Minibinder design against Ribonuclease VapC

The target is Ribonuclease VapC from Bacteroidota.

Target sequence: MSDERVLVDTNVLIHQINGDAAIEKLLQGKKVHISFITEVELLSFPGYTVEERAAVKAWLKEFVISDVNAGIKTIAIDLRSRYHLKLADAFVAATAAHWHIPLITQDKHFRKLKGEVELREV

Starting binder sequence: MTITEILLQAQKKSEEHTRAIIKAVILVPYFADDKEGAKKGLNRLKKKYPDPIKSDIDRVIALV

Backbone model:
Amino acid sequence: MSDERVLVDTNVLIHQINGDAAIEKLLQGKKVHISFITEVELLSFPGYTVEERAAVKAWLKEFVISDVNAGIKTIAIDLRSRYHLKLADAFVAATAAHWHIPLITQDKHFRKLKGEVELREV
Amino acid sequence: MTITEILLQAQKKSEEHTRAIIKAVILVPYFADDKEGAKKGLNRLKKKYPDPIKSDIDRVIALV
Repeated sequence: MSDERVLVDTNVLIHQINGDAAIEKLLQGKKVHISFITEVELLSFPGYTVEERAAVKAWLKEFVISDVNAGIKTIAIDLRSRYHLKLADAFVAATAAHWHIPLITQDKHFRKLKGEVELREV
Repeated sequence: MTITEILLQAQKKSEEHTRAIIKAVILVPYFADDKEGAKKGLNRLKKKYPDPIKSDIDRVIALV
């Protein structure tokens, strides 16, 4: 079993869901983490019925969900201040940095963080 | 038939069926302002599954 851990942002997770072959190959055999930001984004659609939201929530447990903690907040404050990041992006990057795991992303806005977070651009 | 009813029926069939329909449930609102993008994503998802999962994903596509 591969023991490599990776953090995906919400868009990359969506591409895995819809069967993007390059994303599926990239993530094969890896332990996939998501930030609490992704959990919030996927559960917050106001049009979900109770049954739909519960089912999505149960499915998200198949991933390692990283909740916020004091260390992540500290890094997010620093990155947001120095790089003028949107709040959600700051927390995603801080989660990856805190746990020392690569961030897999298609968002070019993360490129300025190459010295702070290991990025794998897809 | 509603997307919730499709999901509830999938839950009676199997874990694999349920997971496939959950993926469709996520894709619809994620692309809410882009119906073509939603349908494209659902069509890609559909190709991974035989019937009856494929047919249920077609029903979701019809509701987009």

All structures and binding outcomes here are computed predictions, and none comes from an assay.

The first candidate swaps binder Ile22 to Leu and is predicted to bind much more loosely than the template, the best design so far. Either side chain, on binder helix 2, rests against target Ala55, Val56 and Trp59. Elsewhere, binder Leu7 loses target Ala55 and binder Arg44 loses target Gly19. Leucine branches farther from the backbone than isoleucine, so its shape may suit this patch poorly. The starting design remains the template.

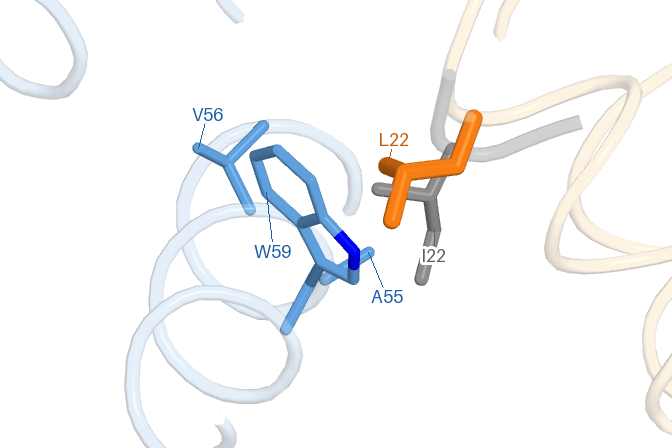
Ile22 to Leu beside target Ala55, Val56 and Trp59, with the old side chain gray, the new one orange and target residues blue. Each close-up shows one of several predicted models, with close polar atoms joined by dashes; some don't hold up in repeat predictions, and the text doesn't count them.

With Leu8 to Phe in place, the binder is expected to underperform the template. Leu8, on helix 1, lies against target Glu51, whereas the phenylalanine finds no lasting partner. The rigid ring may be unable to settle along the glutamate as leucine does. Binder Arg19 gains packing against target Glu62, apparently too little to compensate, and Leu8 stays.

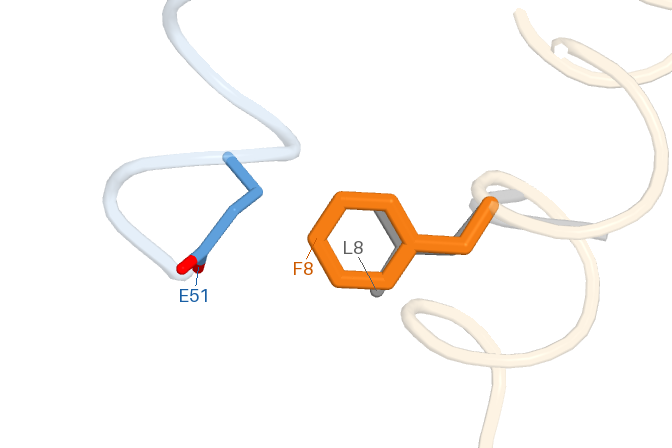
Leu8 to Phe, with target Glu51.

Predicted affinity after Lys23 to Trp is sharply reduced. Lys23, on helix 2, touches target Ile17, but the tryptophan variant cannot be placed reliably on the target, so its contacts are unknown. A bulky ring may not fit where a slender, flexible lysine does. The swap is dropped.

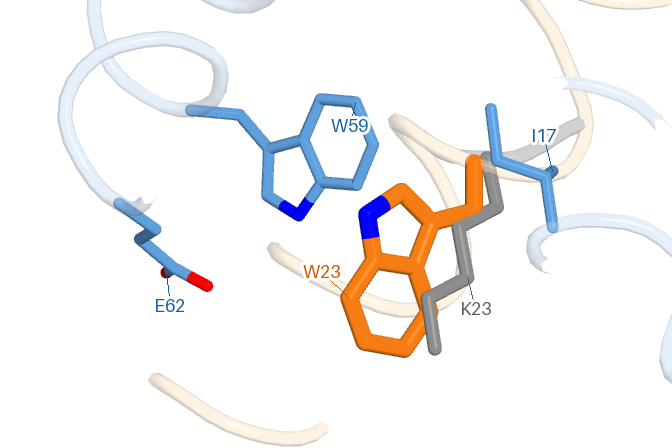
Lys23 to Trp, with the variant laid onto the earlier design's pose beside target Ile17, Trp59 and Glu62.

Swapping Ile22 to Thr gives a binder predicted to be tighter than the template. Threonine keeps the contacts with target Ala55, Val56 and Trp59, while binder Lys23 now also reaches Trp59 and binder Arg44 loses target Gly19. Like isoleucine, and unlike leucine, threonine branches at its first side-chain carbon, but it is smaller, which may let helix 2 sit more snugly. This candidate becomes the template.

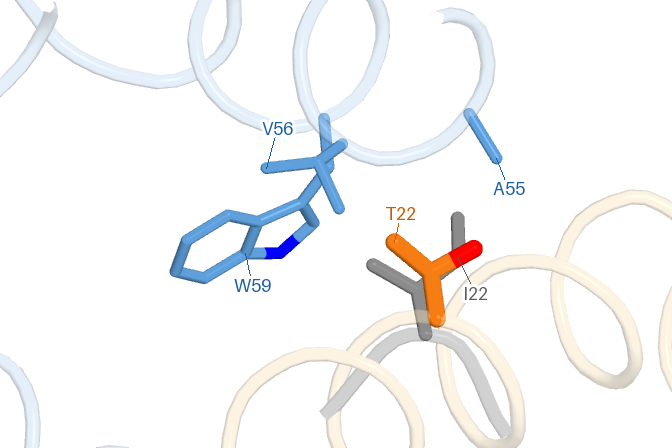
Ile22 to Thr, with target Ala55, Val56 and Trp59.

With Val60 to Ile, the binder appears in the model to match the template. This helix 4 position makes no sustained contact with the target before or after the swap, so the extra carbon presumably has little bearing on the interface. Val60 is retained.

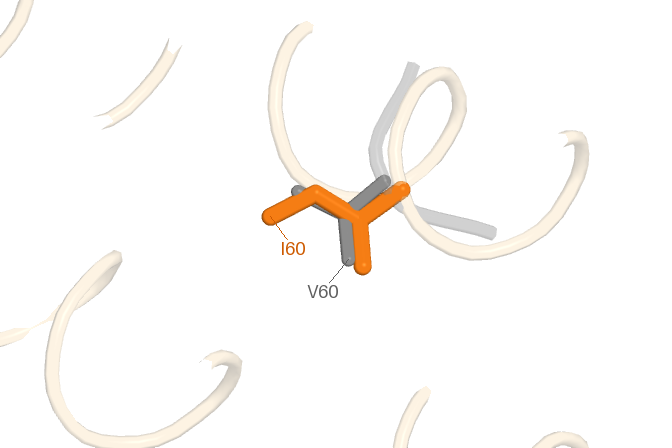
Val60 to Ile, with no target residue close enough to be drawn.

Computed affinity falls after Leu27 to Trp. Leu27, on helix 2, meets target Ile17 and Asn18. Tryptophan keeps Asn18 but trades Ile17 for Ile14 and His15, and binder Lys23 loses target Trp59. The large ring reaches new partners, but it may disturb the seating of the helix in doing so. The template keeps Leu27.

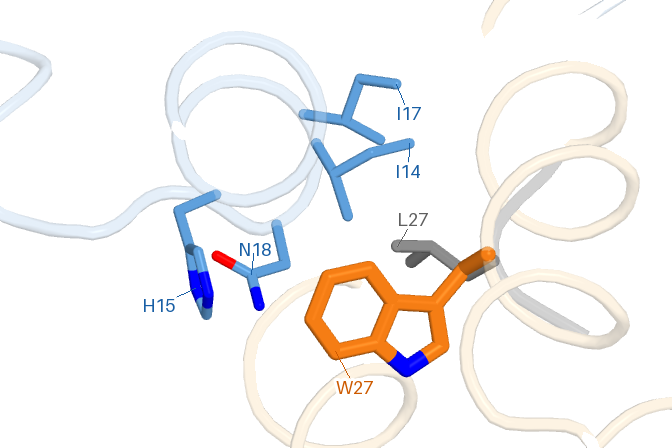
Leu27 to Trp, with target Ile14, His15, Ile17 and Asn18.

The Leu45 to Ile candidate is predicted to be on par with the template. From helix 3, Leu45 only grazes target Ile17 and Asn18, while isoleucine makes firmer contact with Ile17. Binder Lys23 again loses target Trp59, so a small hydrophobic gain may be offset by a small loss. The swap is not carried forward.

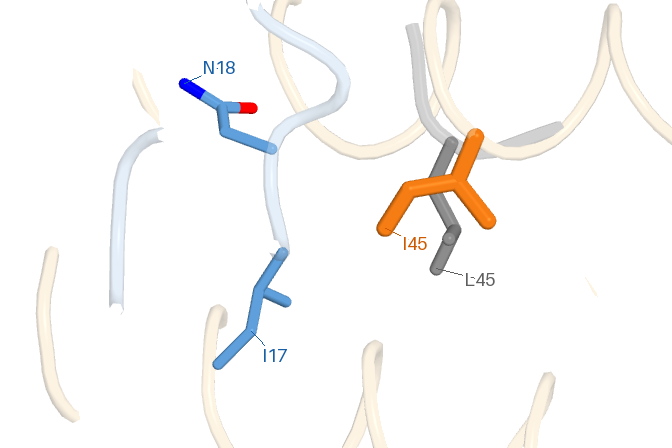
Leu45 to Ile, with target Ile17 and Asn18.

With Leu7 to Val in place, the binder is modelled as weaker than the template. Leu7, on helix 1, sits against target Glu52 and Ala55, whereas valine only brushes Glu51, Glu52 and Ala55. Being a carbon shorter, it probably lacks the reach to cover this part of the target helix. Leu7 stays.

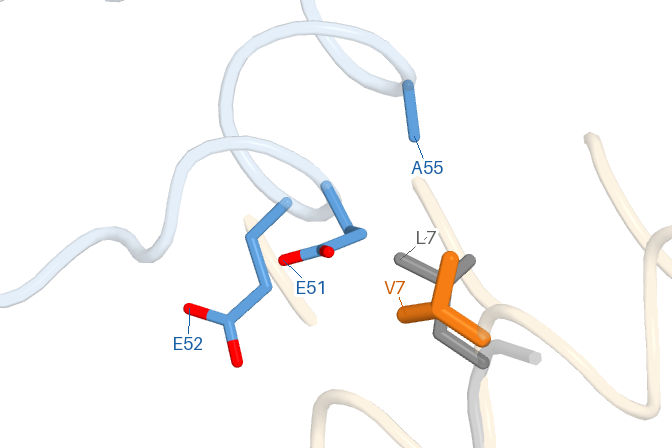
Leu7 to Val, with target Glu51, Glu52 and Ala55.

Predicted affinity after Phe31 to Asn is essentially unchanged. Phe31, at the end of helix 2, touches target Ile14, and the small polar asparagine has no persistent contact. Meanwhile, binder Arg44 gains packing and a salt bridge with target Asp20. Either the ring contributes little or that charge pair makes up for it. The template keeps Phe31.

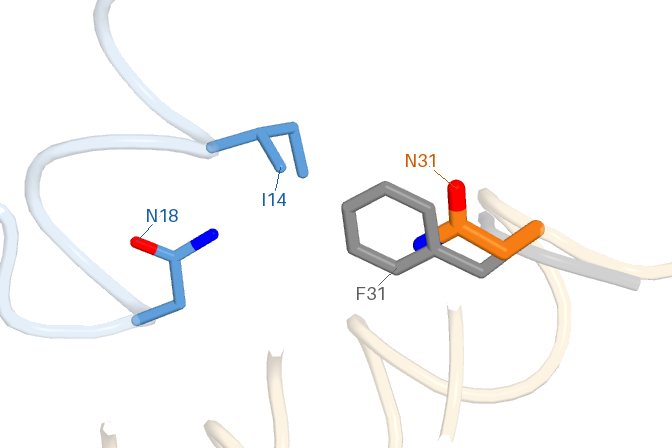
Phe31 to Asn, with target Ile14 and Asn18.

Swapping Ile3 to Arg yields a binder predicted to be far looser than the template. Ile3, on helix 1, skims target Glu52, and arginine forms no stable contact despite the glutamates nearby. The whole pose shifts. Binder Thr4 loses its hydrogen bond to target Thr49, its backbone hydrogen bond to Glu52 and its packing against Glu51. Binder Ile26 picks up target Tyr48 and Glu52, and binder Leu27 picks up Val56, evidently without making good the loss. A long, charged side chain here may unseat the start of helix 1, and the swap is dropped.

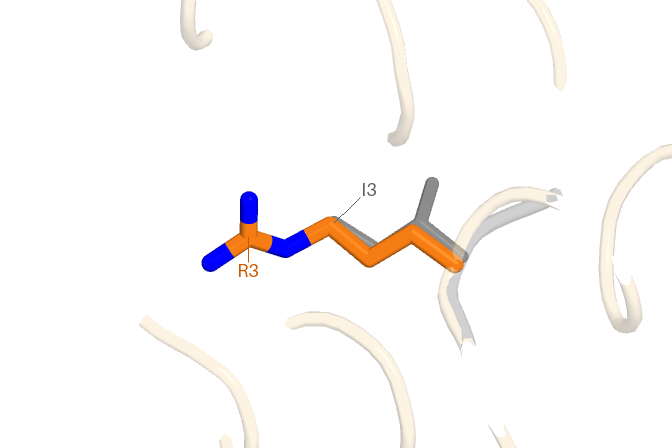
Ile3 to Arg, with the old binder laid onto the new pose and no target residue close enough to be drawn.

With Thr22 to Ala, the binder is expected to underperform the template. Threonine touches target Ala55, Val56 and Trp59, but alanine reaches only Ala55. Smaller is therefore not always better here: taken with the leucine and isoleucine results, this suggests a site that suits a compact, branched side chain still long enough to meet Val56 and Trp59. Thr22 stays.

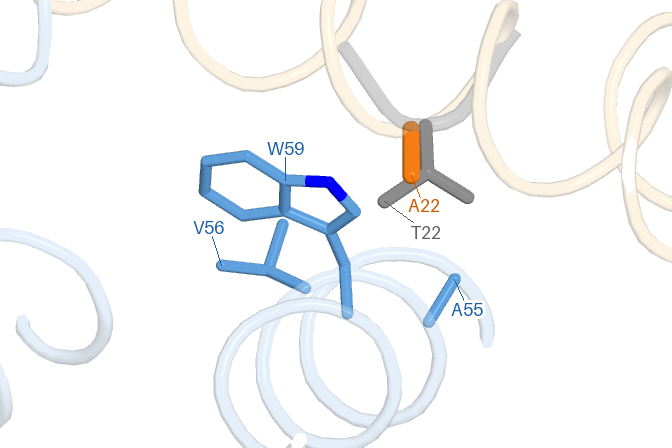
Thr22 to Ala, with target Ala55, Val56 and Trp59.

Computed affinity improves after Pro29 to Gly. Pro29, late in helix 2, rests against target loop residues Phe45 and Tyr48, which glycine only grazes. Binder Ala32 now meets Phe45, while binder Tyr30 loses its hydrogen bond to target Asn11. These contacts alone do not explain the gain. Removing the rigid proline ring may let the end of the helix and the following loop settle closer to the target. This candidate, carrying Thr22 and Gly29, becomes the template.

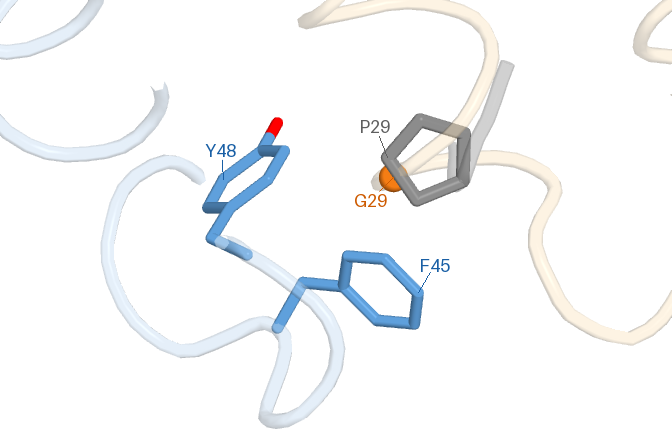
Pro29 to Gly, with target Phe45 and Tyr48.

The Ile3 to Leu candidate is predicted to bind about as tightly as the template. Leucine turns isoleucine's glancing touch on target Glu52 into a fuller contact, with no clear benefit. Set beside the arginine result, this suggests that a medium-sized hydrophobic residue suits the position and that its exact shape matters little. Ile3 is retained.

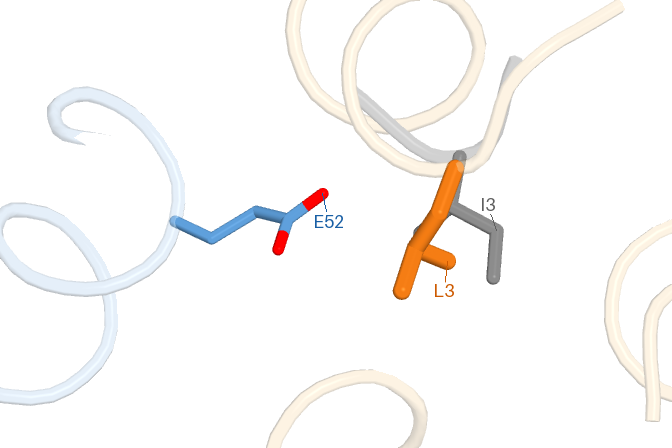
Ile3 to Leu, with target Glu52.

With Arg44 to Tyr in place, the modelled binder matches the template. Arg44, on helix 3, lies against target Asn18, and tyrosine does the same. The arginine has no steady salt bridge in this template, which may be why its charge is not missed. The swap is not adopted.

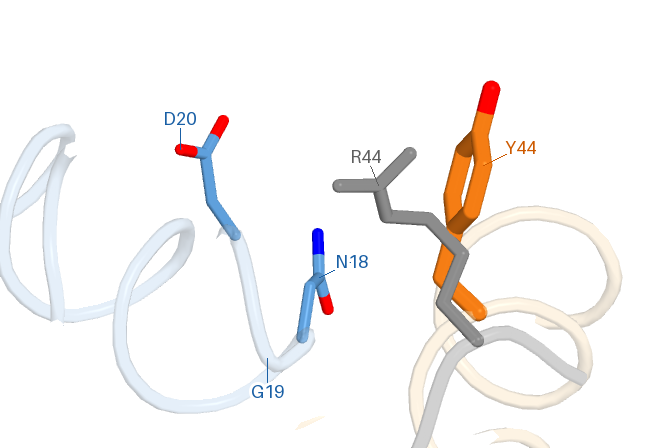
Arg44 to Tyr, with target Asn18, Gly19 and Asp20.

Predicted affinity holds level after Leu7 to Ile. Isoleucine gives up leucine's contact with target Glu52 but stays against Ala55. Since the shorter valine held neither firmly and fared worse, enough hydrophobic bulk to reach Ala55 may be what counts here. The template keeps Leu7.

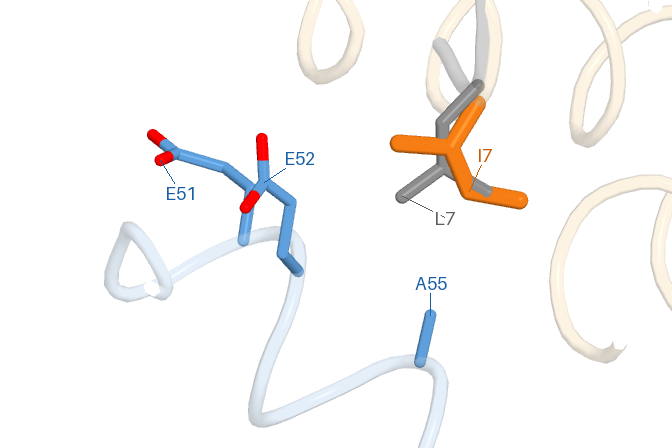
Leu7 to Ile, with target Glu51, Glu52 and Ala55.

Swapping Arg44 to Asn leaves the binder on par with the template in predicted strength. The shorter asparagine only just reaches target Asn18, which arginine contacts fully. With charged, aromatic and small polar side chains all faring alike, this position probably contributes little. Arg44 stays.

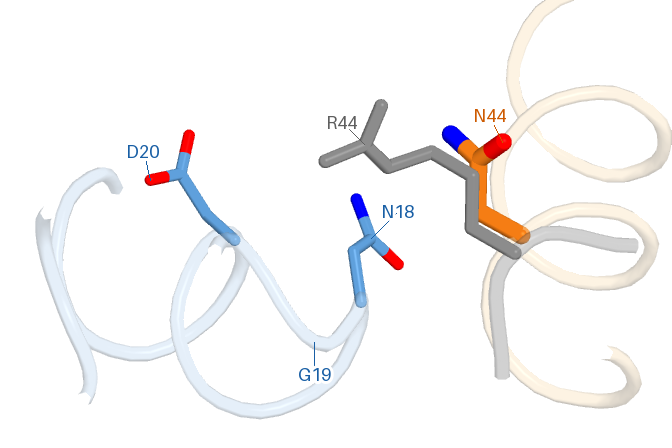
Arg44 to Asn, with target Asn18, Gly19 and Asp20.

With Ala32 to Ser, the binder is expected to match the template. Ala32, in the loop after helix 2, touches target Phe45, and the more polar serine makes only slight contact. That this costs nothing evident suggests the Ala32 contact is not the main source of the gain seen with Gly29. Ala32 is retained.

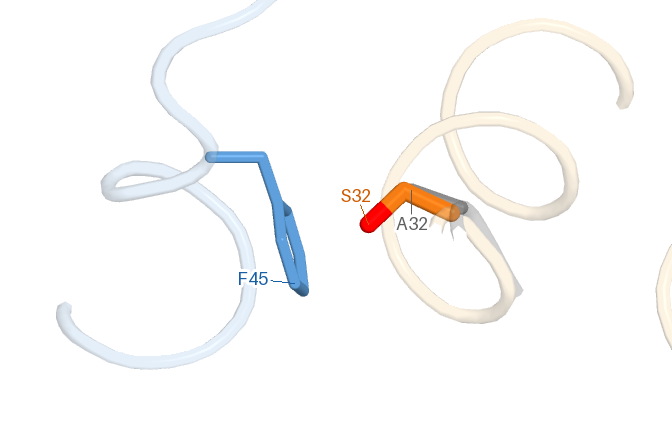
Ala32 to Ser, with target Phe45.

Computed affinity after Leu27 to Asn is about the same. In this template Leu27 rests against target Ile17, whereas asparagine instead forms a hydrogen bond with target Asn18. A polar contact seems able to replace the hydrophobic one, so the earlier trouble with tryptophan more likely reflects its bulk. The template is unchanged.

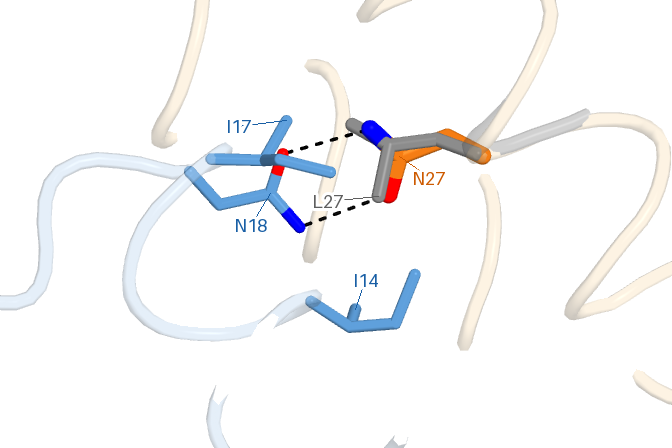
Leu27 to Asn, with target Ile14, Ile17 and Asn18.

The best design overall carries Ile22 to Thr and Pro29 to Gly. It is predicted to bind far better than the starting design, and its interface is modelled with confidence.

Final binder sequence: MTITEILLQAQKKSEEHTRAITKAVILVGYFADDKEGAKKGLNRLKKKYPDPIKSDIDRVIALV

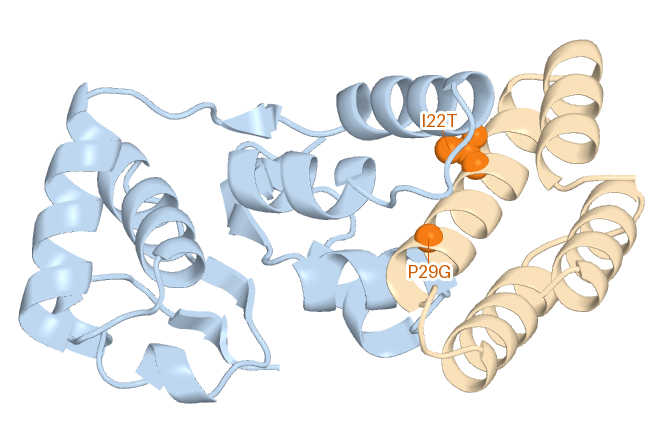
The whole final complex, with the target pale blue, the binder pale orange and the side chains that differ from the start shown as orange spheres.

The predictions favor a binder whose helix 2 fits closely over the target's hydrophobic Ile14, Ile17, Ala55, Val56 and Trp59. Binder position 22 does best with compact, branched threonine, and position 23 with slender lysine rather than tryptophan. Glycine is preferred to proline at 29, beside target Phe45 and Tyr48. Position 27 accepts a medium-sized residue, hydrophobic or polar. On helix 1, leucine or isoleucine suits positions 3 and 7, and leucine suits 8, along target Glu51, Glu52 and Ala55.

Other binder residues support the modelled interface but are never swapped, so their importance is inferred. Thr4 forms hydrogen bonds with target Thr49 and Glu52. Val25 meets target Tyr48 and Glu52, Ile26 covers Ile17, Val56 and Trp59, and Tyr30 lies against Thr10 and Ile14. Binder Arg19 and Lys48 supply positive charges for target Glu62 and Glu24, respectively.

The swaps tried at binder positions 31, 32, 44, 45 and 60 make little predicted difference. The predictions argue against large aromatic rings at 8, 23 and 27, arginine at 3, leucine at 22, and side chains too short to reach the target, such as valine at 7 or alanine at 22.